# Designing a Minibinder against a Tail Protein

Target, the tail protein: MARQAGKSADFSFNSVAIEDELNSISQTTDVNIVEVTAFGDSAATFVEGLPNSTYSVAGSFDPAASQGDATIFTRIGSGAATATFETTGAAAGTNAPVYSGSAFVSSYSISSEVGGATSYTADFQVSGALTRAVS

Starting binder: SSEKQRKRLKELLRQAKRYRKKFLANRKDNRKLYKEFSKLKKKGAKKEMIKVAKQIEQNDKEMEEYREIMEKLIAQMREILKQS

All structures and binding effects here were computed rather than measured, so they may be mistaken.

## 1. Phe23→Leu

In the starting design, the current lead, the binder's Phe23 on helix 1 lay against the target's Leu50, Pro51 and Ala129. With leucine there, the design was predicted to bind far more weakly. It had no reliable bound position, suggesting that these nonpolar loop residues need a broader partner than leucine.

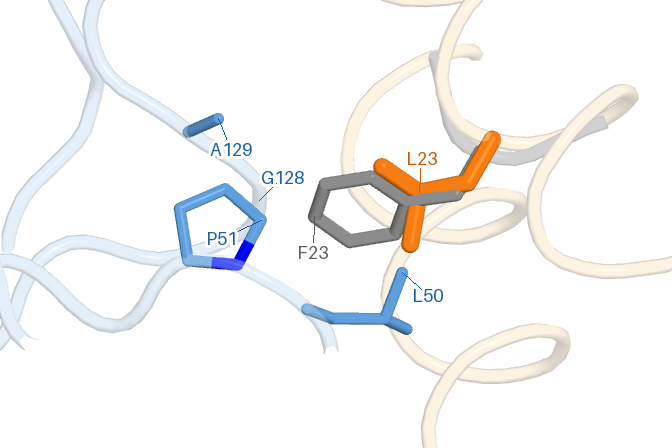
Phe23→Leu, overlaid on the earlier design's pose, near target Leu50, Pro51 and Ala129, with the old side chain gray, the new one orange and target residues blue. Each close-up shows one of several predicted models, with close polar atoms joined by dashes; the text counts only contacts that most of the models share.

## 2. Asn30→Gln

The binder's Asn30, on helix 1, only grazed the target's Thr131. Lengthening it to glutamine put the design far behind in the prediction. The binder's placement became uncertain, a result that so slight a contact does not explain.

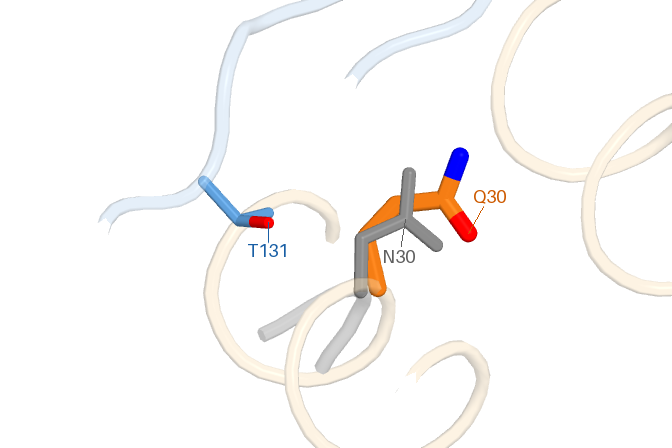
Asn30→Gln beside target Thr131.

## 3. Phe23→Trp

Tryptophan replaced the binder's phenylalanine over the target's Leu50, Pro51 and Ala129. The edit was predicted to improve binding, and this design became the current lead.

Trp23 kept the same partners, and its larger ring probably covered them more fully. Elsewhere, the binder's Arg67 gained a hydrogen bond to the backbone of target Leu50, while its Ser84 lost contact with target Phe39.

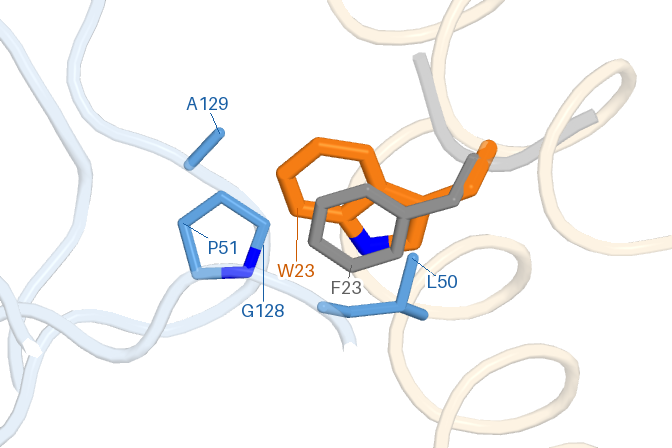
Phe23→Trp near target Leu50, Pro51 and Ala129.

## 4. Trp23→Val and Glu64→Gly

The binder's Trp23 covered target Leu50, Pro51 and Ala129, and its Glu64, on helix 2, hydrogen-bonded to the backbone of target Gly128. Valine and glycine in their places were predicted to impair binding severely.

No dependable complex emerged. Valine is much smaller than tryptophan, while glycine removes the bonding side chain and tends to destabilize helices. Either edit could have been responsible.

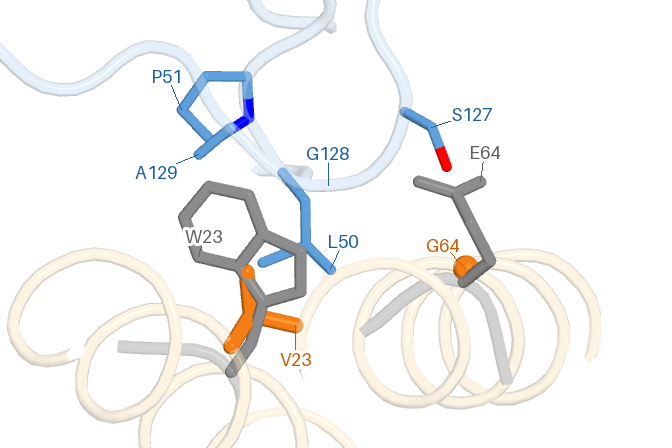
Trp23→Val and Glu64→Gly, overlaid on the earlier design's pose, near target Leu50, Pro51, Gly128 and Ala129.

## 5. Arg31→Met and Leu81→Ser

The binder's Arg31, on helix 1, rested on target Thr131, and its Leu81, near the end of helix 2, on target Val36 and Ala38. With methionine and serine respectively, the design came out ahead in the prediction and became the current lead, carrying Trp23 along.

Met31 still met Thr131, now without a charge. Ser81 gave up Ala38 but stayed against Val36 and hydrogen-bonded to the backbone of target Thr37, which a small hydroxyl-bearing side chain can approach closely. The binder's Arg6 also gained a salt bridge to target Asp41. Neither edit was tried alone, so the credit cannot be divided.

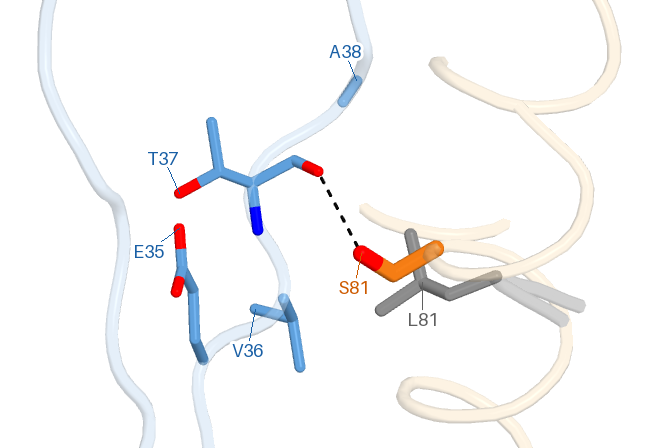
Leu81→Ser beside target Val36, Thr37 and Ala38.

## 6. Met70→Glu

On helix 2, the binder's Met70 leaned on the target's Leu50. The glutamate design was predicted to bind much more weakly, and its docking was uncertain. A carboxylate is costly to bury against leucine, and the target's nearby Glu48 may also have repelled it.

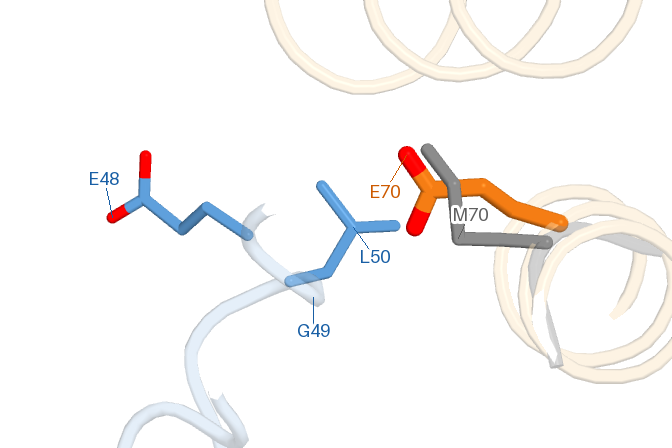
Met70→Glu near target Glu48, Gly49 and Leu50.

## 7. Lys35→Thr and Asp60→Tyr

The binder's Lys35, on helix 1, just brushed target Ser135. Its Asp60, on helix 2, hydrogen-bonded to target Ser102 and touched Ser127. Changing them to threonine and tyrosine left the design well behind in the prediction, with no trustworthy placement.

A bulky ring may have fitted poorly between the serines, although threonine, which is less suited to helices than lysine, could also have contributed.

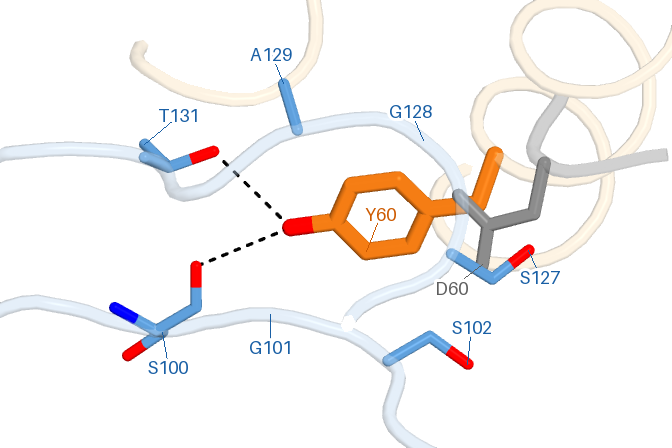
Asp60→Tyr near target Ser102 and Ser127.

## 8. Trp23→Thr and Glu64→Ala

These edits replaced the binder's ring over target Leu50, Pro51 and Ala129 and its hydrogen bond partner for the backbone of target Gly128. Predicted binding was far weaker, and the complex was poorly defined.

Alanine suits helices, so glycine's flexibility was probably not the whole story in design 4. Both designs removed the ring and the hydrogen bond together, leaving their effects entangled.

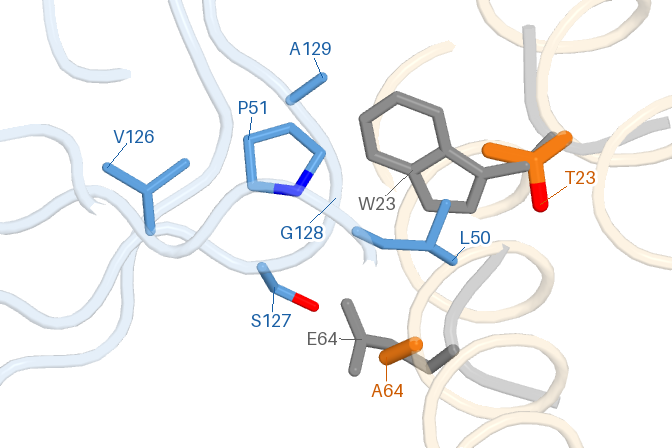
Trp23→Thr and Glu64→Ala near target Leu50, Pro51, Gly128 and Ala129.

## 9. Arg20→Met

The binder's Arg20, on helix 1, formed a salt bridge with target Glu48, hydrogen-bonded to the backbone of Glu48 and Gly49, and lay along Glu48 and Leu50. Methionine was predicted to impair binding greatly.

The binder found no convincing position. Methionine can mimic arginine's nonpolar stem but not its charged, hydrogen-donating tip, which was probably the essential part.

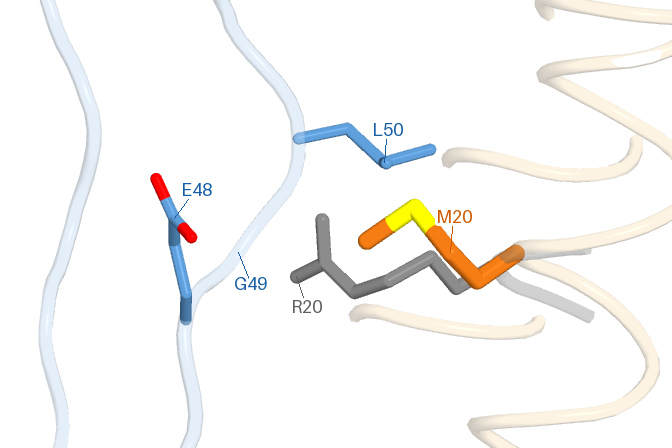
Arg20→Met near target Glu48, Gly49 and Leu50.

## 10. Met77→Thr

The binder's Met77, on helix 2, nestled against the target's Val36 and Val47. With threonine, the design came out far behind in the prediction. Thr77 scarcely reached Val36 and lost Val47, apparently being too short and polar for this hydrophobic patch.

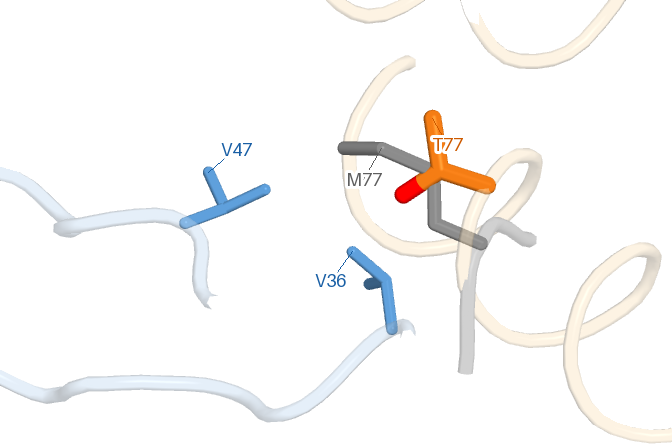
Met77→Thr beside target Val36 and Val47.

## 11. Trp23→Leu

Leucine took the place of the binder's tryptophan over target Leu50, Pro51 and Ala129. This design was predicted to bind far more weakly than the current lead and lacked a reliable pose. As in design 1, hydrophobicity alone seemed insufficient without a broad aromatic face.

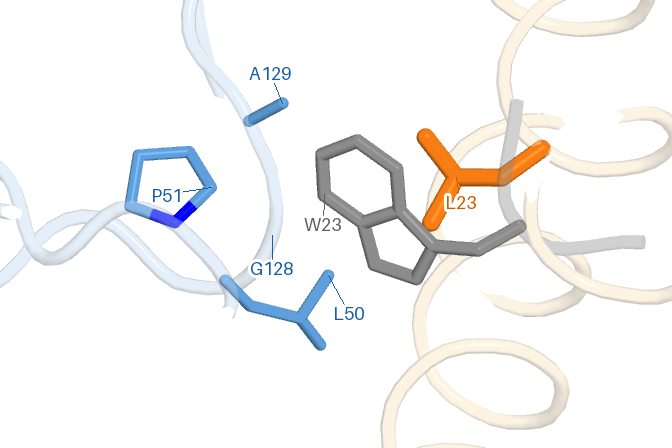
Trp23→Leu near target Leu50, Pro51 and Ala129.

## 12. Leu13→Tyr

The binder's Leu13, on helix 1, touched the target's Val47. Tyrosine left predicted binding about the same, and the current lead stayed. Tyr13 also met Val47, so the site appeared to have room for a ring without rewarding it.

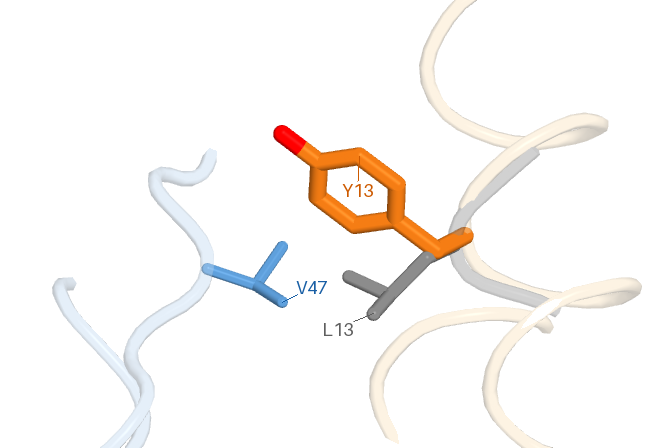
Leu13→Tyr beside target Val47.

## 13. Met77→Leu

Here leucine replaced the binder's methionine against target Val36 and Val47. The design came out roughly level in the prediction and was not carried forward. Leu77 reached both valines, unlike threonine, suggesting that this position needed nonpolar bulk rather than methionine specifically.

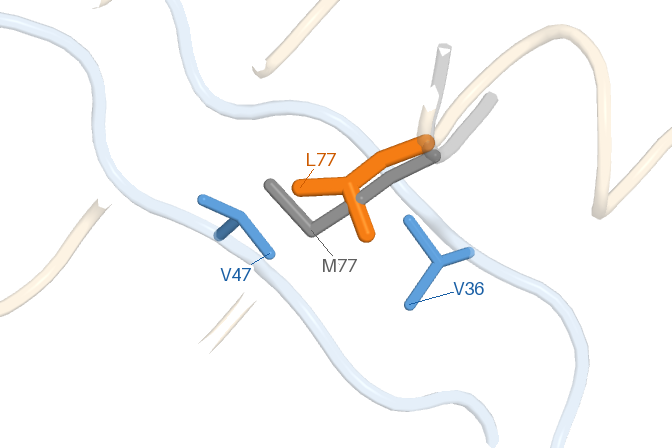
Met77→Leu beside target Val36 and Val47.

## 14. Leu9→Ile

Early in helix 1, the binder's Leu9 sat against the target's Ala38. Isoleucine made little difference to predicted binding, so leucine was retained. Ile9 kept the contact, which was apparently insensitive to where the side chain branched.

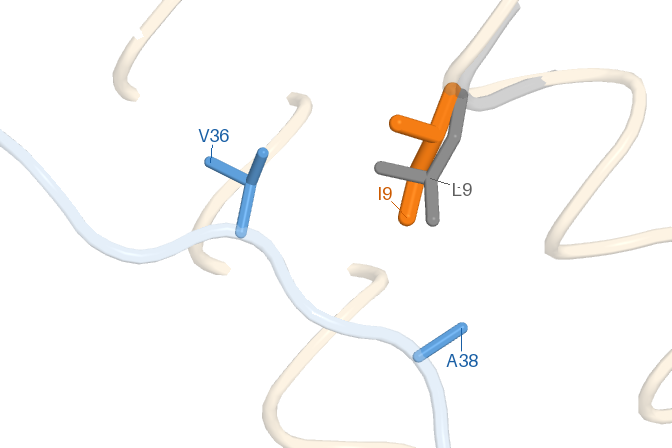
Leu9→Ile near target Val36 and Ala38.

## 15. Trp23→Leu and Asp60→Asn

The binder's Trp23 covered target Leu50, Pro51 and Ala129, while its Asp60 bonded to target Ser102 and touched Ser127. Leucine and asparagine together were predicted to impair binding sharply, leaving the pose unresolved.

Leucine alone had done the same in design 11. Asparagine did not rescue it, but its own effect remained unknown.

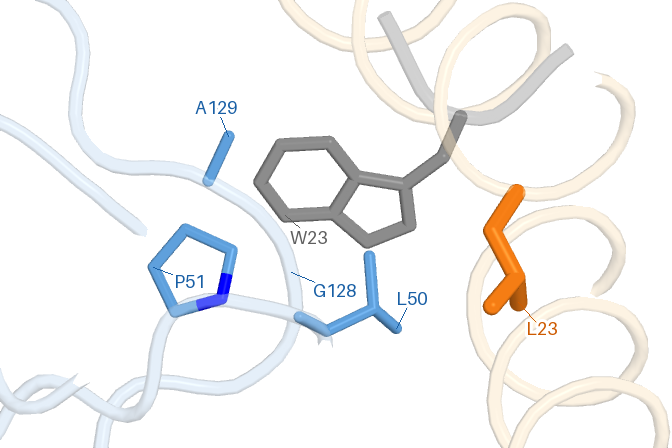
Trp23→Leu near target Leu50, Pro51 and Ala129.

## 16. Tyr34→Ala and Ser81→Ala

The binder's Tyr34, on helix 1, lay over target Ser100 and Gly101 and hydrogen-bonded to the side chain and backbone of Ser102. Its Ser81 touched target Val36 and bonded to the backbone of Thr37. With alanine at both positions, the design fell far behind in the prediction.

Ala34 made no lasting contact with the target, and Ala81 kept Val36 but lost the hydrogen bond. Tyrosine's ring could spread over the flat surface at glycine, so its removal may have mattered more, but the edits were not separated.

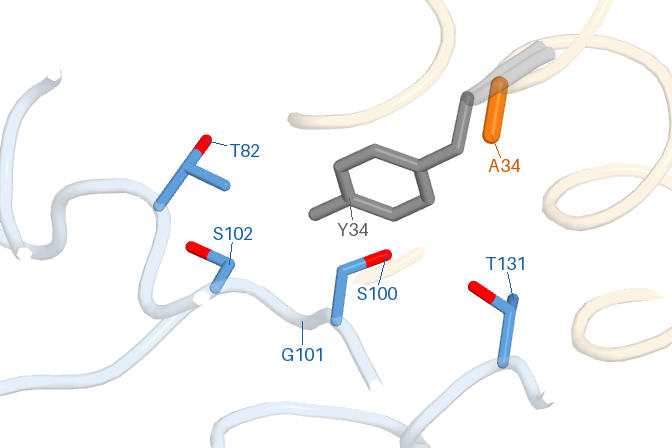
Tyr34→Ala near target Ser100, Gly101 and Ser102.

## What the target wants from a binder

Design 5 was the best overall, carrying Phe23→Trp, Arg31→Met and Leu81→Ser. It was predicted to bind far more tightly than the starting design, with a confidently modelled interface.

Final binder: SSEKQRKRLKELLRQAKRYRKKWLANRKDNMKLYKEFSKLKKKGAKKEMIKVAKQIEQNDKEMEEYREIMEKLIAQMREISKQS

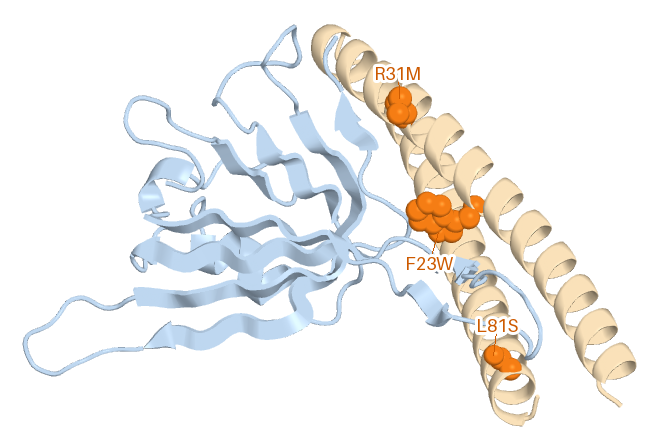
The final complex, with the target pale blue, the binder pale orange and the side chains that differ from the start as orange spheres.

The predictions favored a binder that surrounded the target's Leu50 with a large aromatic at position 23, preferably tryptophan, a nonpolar side chain such as methionine at 70, and arginine at 20 to engage target Glu48 and the adjoining backbone. The binder's Arg67 also bonded to this loop, though it was never varied.

Along the target's Val36, Ala38 and Val47, the predictions favored nonpolar packing with some freedom of shape: methionine or leucine at binder position 77, leucine or tyrosine at 13, and leucine or isoleucine at 9.

Evidence from paired edits was less certain. It favored the binder's Met31 with Ser81, and was consistent with keeping Tyr34 and Asp60 for target Ser102 and Glu64 for the backbone of target Gly128.

The binder changes to avoid, according to the predictions, were a smaller nonaromatic residue at 23, loss of arginine's charged tip at 20, an acid at 70, a short polar residue at 77 and, for reasons that remained unclear, glutamine at 30.